Student: The target is thioredoxin from Eubacteriales: MAELKITKNNFEAEVVRSELPVLLDFWAPWCAPCRMLSPVVEQIAGEYEGKAKVGKVNVDEEQELAAAFGVSSIPMVVVVKAGKVQAASVGFQPKAQLAAMLEKEI
The starting minibinder is: MLKLIFYVFHNGYLIMVLEYDGIEIRYRQPASEIESVDNSYEDVKEYFRQHREEFREKIRELRQ

A model of the two together, with the target as the first chain:
């Protein structure tokens, strides 16, 4: 599956400079709802291959990315297009809602 | 040297993570203060280049 591991060192190239909208999943290993959301995000990555990118940000490893996005609760999902956050959701959300957020930017 | 590690536009702000003297610093400013037309990648990079010394001075002041 083409989910990307996003870090501060590849954020510009993979997210800011992306020609496609990017769905970012902010998560941590200790977060049970994040683990519940992971297969949903994986499904979206497969279904939108070529139309959008999907990346995962481990907030334990990427404290400055989490801070820059104002992440206070996880899971948190954002959609970024052209370097700008277009939409965000906090907490577990069903696939249809996350897909709809992403679809608005395709 | 002062480096721009990454940026993002969120909630009406340009948020930049900068590195200076081995330290990472998060800086934000209202997006309306950027003189770019489209807030494009090139516009943000040019803004950073044109204001590099100003950012450096502000970071020095914060660190004192």
Where do they meet?

Tutor: The site spans the target's helical residues F11, E12, V16, R17, E64, L65, A67, A68 and F69, strand residues K84 and V85, and loop residues K8 and G83. The binder presents three strands and a helix. Every structure here, and every verdict on binding, is computed rather than measured.

Student: Is the binder expected to keep, gain or lose binding with I15V and R26L?

Tutor: Likely to gain. On strand 2, the smaller V15 still touches target A68. On strand 3, L26 gives up arginine's salt bridge with target E64 but stays against A67 and A68, whose methyl groups plausibly suit leucine. Binder F6 and V17 now reach E64. This mutant becomes the parent sequence.

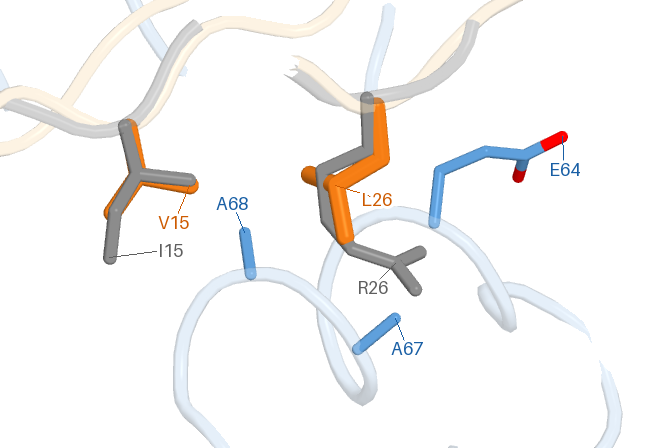
R26L and I15V near target E64, A67 and A68, with old side chains gray, new ones orange and target residues blue. The close-ups each come from a single predicted structure, whose polar contacts are dashed; some don't hold up in repeat predictions, and the text doesn't count them.

Student: Do F6Y, F9V and K45H weaken or strengthen binding?

Tutor: They weaken it, by prediction. On strand 1, F6 nestles among target K8, F11, E64, L65 and A68. Tyrosine hydrogen-bonds to L65's backbone but loses E64 and A68. V9 preserves backbone pairing with target G83 and V85, while in the helix, H45 trades a salt bridge with target E12 for a hydrogen bond. Binder V8 also leaves target F11, so looser packing may contribute.

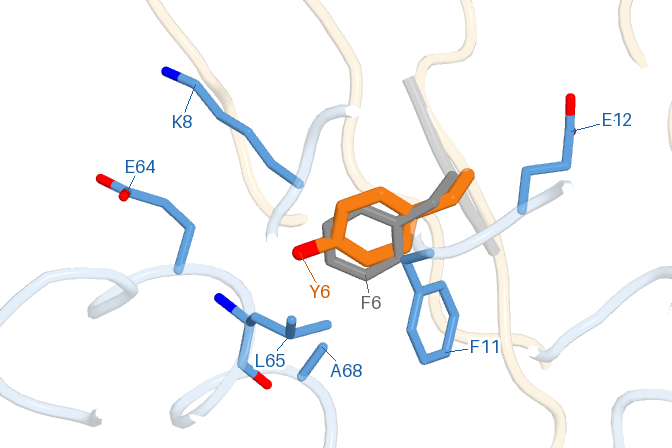
F6Y beside target K8, F11, E64, L65 and A68.

Student: Is the binder improved by Y7Q and F9K?

Tutor: It appears not; predicted binding falls sharply, and no reliable complex emerges. In the parent, Y7 covers target V16 and F9 lies against K84. Glutamine offers less nonpolar surface, and lysine may repel K84.

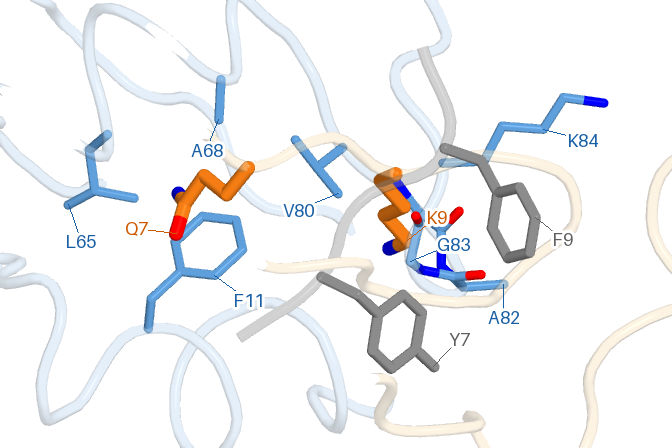
F9K and Y7Q overlaid on the parent's pose, near target F11, G83 and K84.

Student: Would V17D and E24K help or hurt?

Tutor: Hurt, badly, in the model, which cannot place this mutant with confidence. Aspartate on strand 2 would face the negative target E64, while lysine on strand 3 would turn a salt bridge with target K8 into a meeting of like charges.

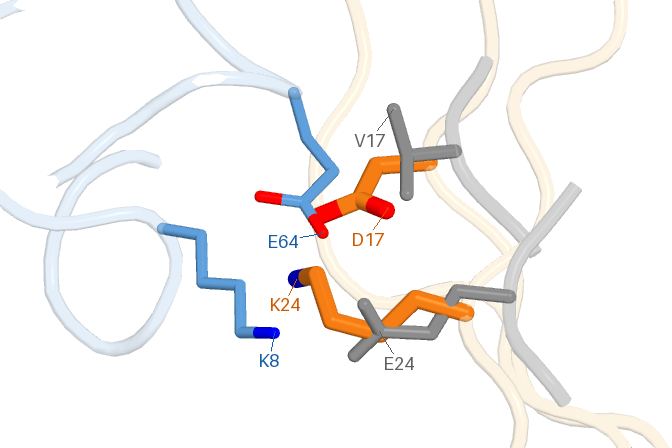
E24K and V17D overlaid on the parent's pose, beside target K8 and E64.

Student: How does binding shift, if at all, with Y7K and L26A?

Tutor: The prediction shifts far downward, with no dependable binding geometry. Lysine removes the ring over target V16, and alanine is probably too short to cover A67 and A68.

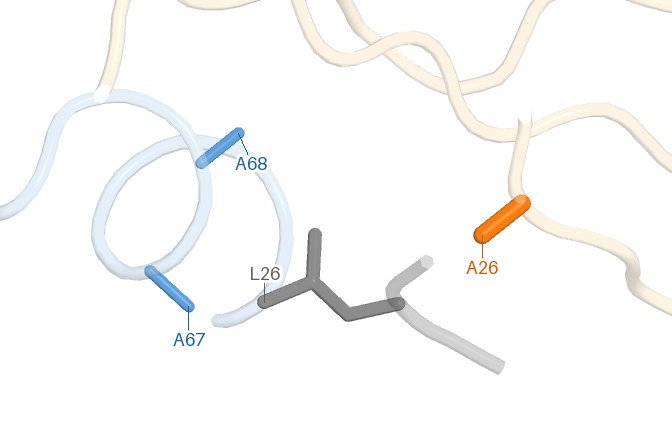
L26A overlaid on the parent's pose, beside target A67 and A68.

Student: Should V8A and Y41H keep, gain or lose binding?

Tutor: Likely to lose much of it; the pose becomes uncertain. Binder V8 sits against target F11 and F69, where alanine could leave a gap. Helix residue Y41 hydrogen-bonds to target E12 and leans on R17, contacts the shorter histidine may miss.

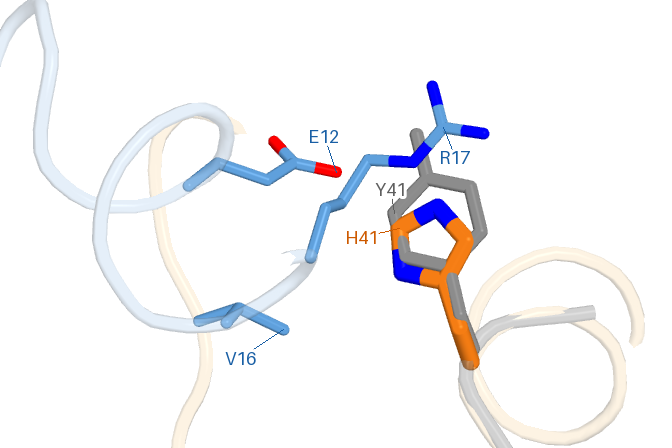
Y41H overlaid on the parent's pose, near target E12, V16 and R17.

Student: Do I5R, F6S and Y7R weaken or strengthen the interaction?

Tutor: They are predicted to weaken it greatly, leaving no convincing complex. Arginine replaces I5 beside the positive target K8, serine vacates F6's hydrophobic niche, and the ring over target V16 goes. Strand 1 probably becomes too polar.

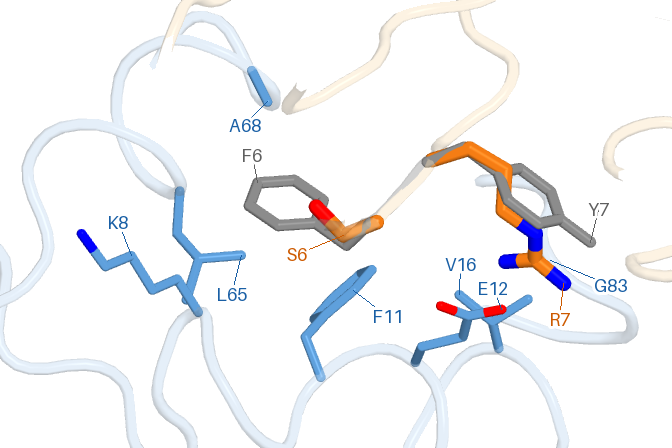
F6S and Y7R overlaid on the parent's pose, near target K8, F11, V16 and L65.

Student: Do F9I, H10I and Q50E improve the binder?

Tutor: It appears so, computationally. I9 retains the backbone hydrogen bonds to target G83 and V85 and the contact with K84. I10, like histidine, touches target F69 and V85. Isoleucine favors strands and may match that nonpolar pair better. Helix position 50 has no lasting target contact either way, and binder E24 stops packing against K8, though their salt bridge survives. This is the new parent sequence.

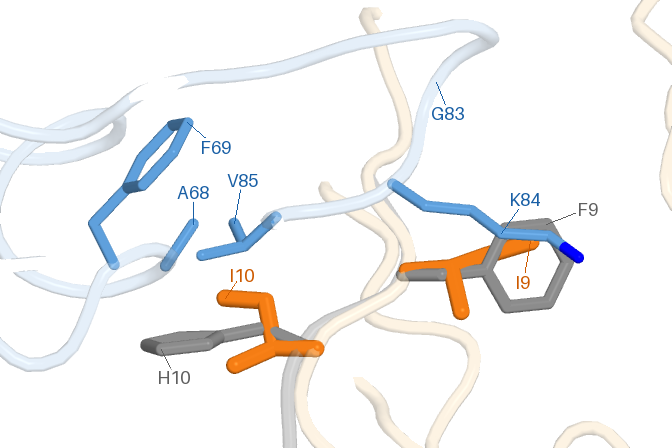
F9I and H10I beside target F69, G83, K84 and V85.

Student: Would V17L and N39E help or hurt?

Tutor: Hurt considerably, the prediction says. L17 still touches target E64, but binder F6 no longer does. Loop residue N39 only grazes target K84, and glutamate finds no stable partner. Binder Y41 also loses its hydrogen bond and packing with target E12, suggesting a disturbance beyond the replaced residues.

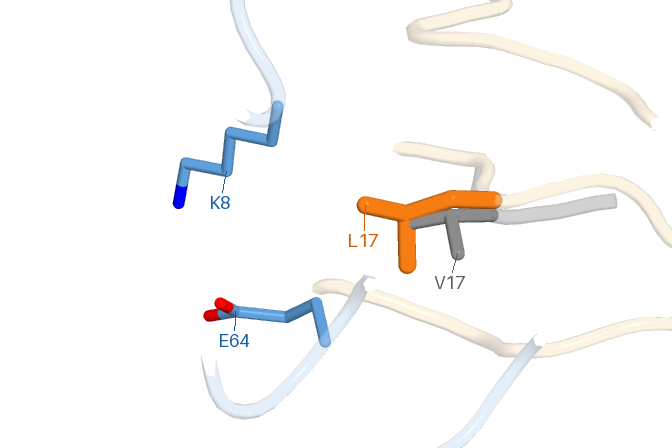
V17L near target K8 and E64.

Student: Which way does binding move with Y7L and Y41R?

Tutor: Steeply downward in the model, with no trustworthy pose. Leucine is nonpolar but may not reproduce Y7's broad contact with target V16. Arginine removes Y41's hydroxyl from target E12 and brings positive charge near R17. This mutant cannot separate those effects.

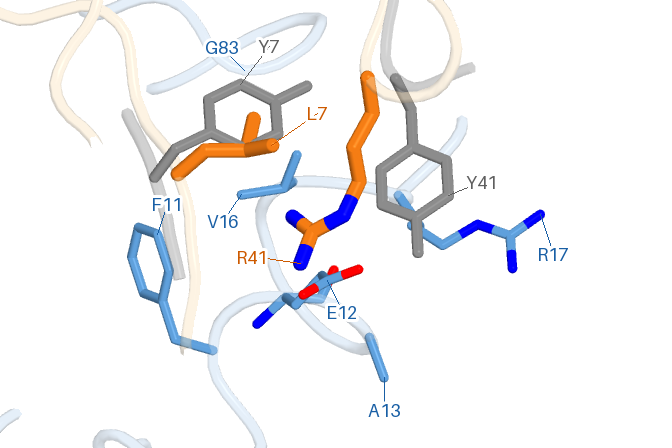
Y41R and Y7L overlaid on the parent's pose, near target E12, V16 and R17.

Student: Are L4H and F6S expected to keep, gain or lose binding?

Tutor: Likely to lose heavily; the binder has no clear placement. L4, on strand 1, merely brushes target E12, so I suspect the loss of F6's ring from target F11 and L65, although neither replacement appears alone.

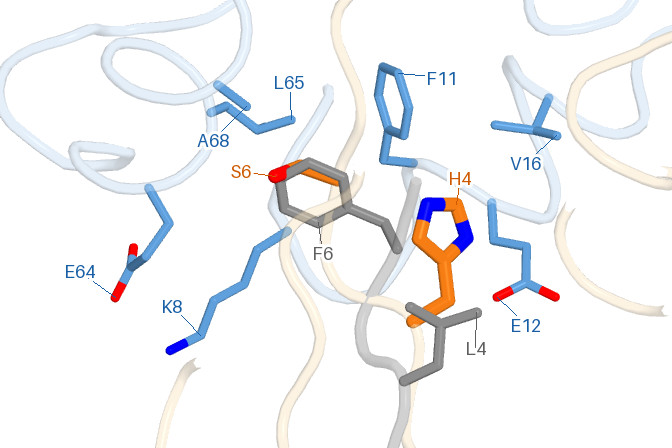
F6S and L4H overlaid on the parent's pose, near target F11, E12 and L65.

Student: Do F6Y, V8F and I9Y weaken or strengthen binding?

Tutor: They weaken predicted binding severely, and the arrangement is unresolved. All enlarge strand 1 side chains. Phenylalanine could crowd target F11 and F69 where valine fits, perhaps prying the neighboring backbone away from G83 and V85.

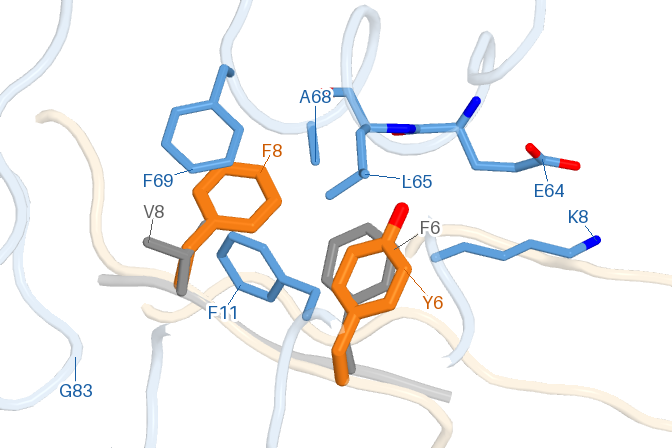
F6Y and V8F overlaid on the parent's pose, near target F11, L65 and F69.

Student: Is the binder improved by Y7R, V17I and K45R?

Tutor: It appears not; computed binding is much worse, without a credible pose. Isoleucine adds bulk beside target E64, and arginine at 45 retains the charge that pairs with E12. Y7R is the most drastic replacement, again removing the ring from target V16.

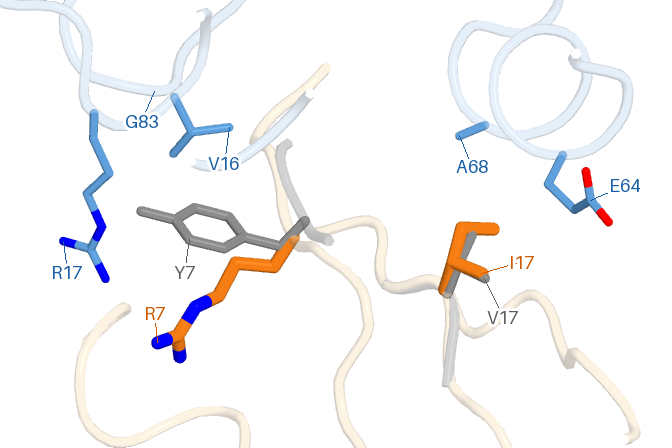
Y7R and V17I near target V16, R17 and E64.

Student: Would I5T, F6T and V15A help or hurt?

Tutor: Hurt, by a wide predicted margin, and the model settles on no firm complex. Threonine suits strands, but these replacements all shrink side chains, probably thinning the packing against target K8, F11, L65 and A68.

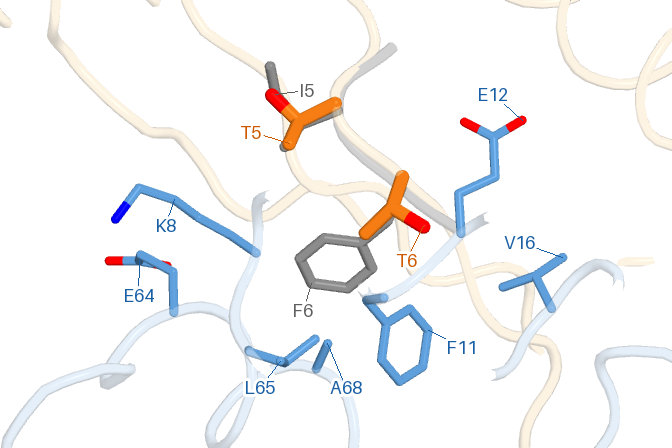
F6T and I5T near target K8, F11, L65 and A68.

Student: How does binding shift with Y41R and K45R?

Tutor: The prediction barely shifts, so the parent sequence stays. R41 loses the hydrogen bond to target E12 but lies against V16, R17 and A82. R45 keeps the E12 salt bridge, though near the like-charged R17. Binder Y7 gains contact with E12, while I5 leaves target K8. Tolerance of these arginines casts more suspicion on Y7L and Y7R in the earlier mutants.

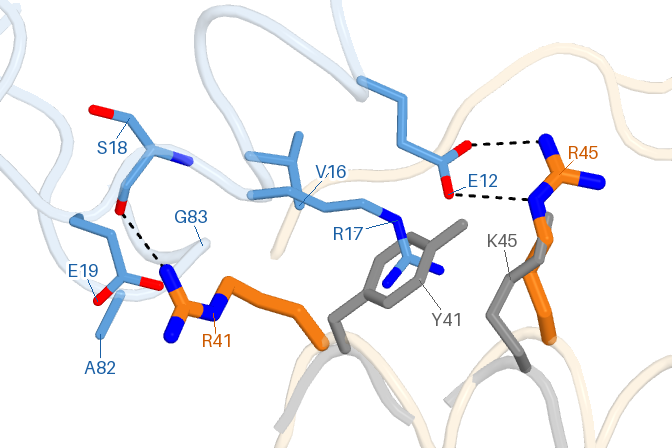
Y41R and K45R near target E12, V16, R17 and A82.

Student: Should Y13E and L18Y keep, gain or lose binding?

Tutor: Likely to gain. Neither strand 2 position holds a target contact, before or after. Binder Y41 newly touches target V16, but the contacts don't really explain the gain. These replacements are carried forward.

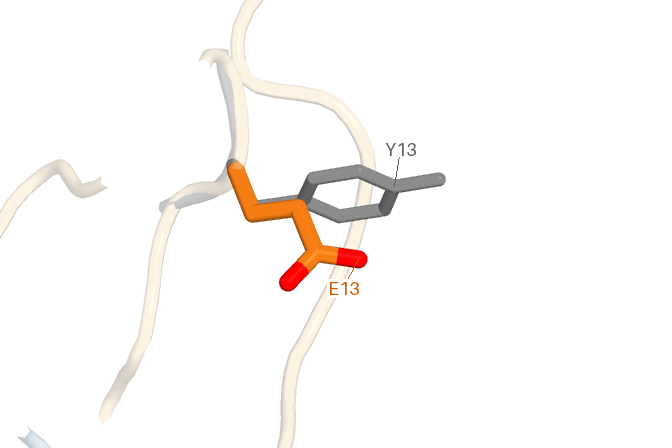
Y13E, with no target residue close enough to draw.

Student: Which design is best overall?

Tutor: That last mutant, predicted to bind far better than the start, with a confidently modelled interface. It carries F9I, H10I, Y13E, I15V, L18Y, R26L and Q50E: MLKLIFYVIINGELVMVYEYDGIEILYRQPASEIESVDNSYEDVKEYFREHREEFREKIRELRQ

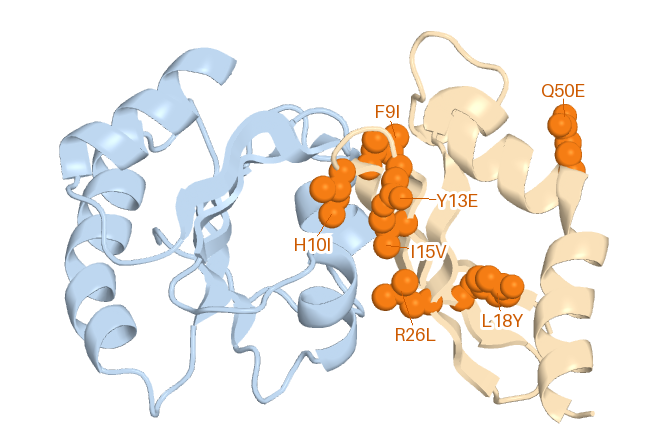
The final complex, with the target pale blue, the binder pale orange and side chains differing from the start as orange spheres.

Student: What does this target want from a binder?

Tutor: The predictions favor a largely hydrophobic strand whose backbone pairs with target G83 and V85 at position 9. It carries I5 against target K8, phenylalanine at 6 against F11 and L65, tyrosine at 7 over V16, a compact valine at 8 against F11 and F69, and isoleucines at 9 and 10 toward K84, F69 and V85.

Alongside, they favor binder V15 and L26 over the target's A67–A68 patch, and V17 beside E64. At the rim, binder E24 pairs with target K8, and lysine or arginine at 45 with target E12, while position 41 can accept tyrosine or arginine.

They disfavor replacing F6, Y7 or V17, resizing V8, trimming positions 15 and 26 to alanine, and putting like charges against target K8, E64 or K84. Since every mutant combines replacements, each individual preference remains an inference.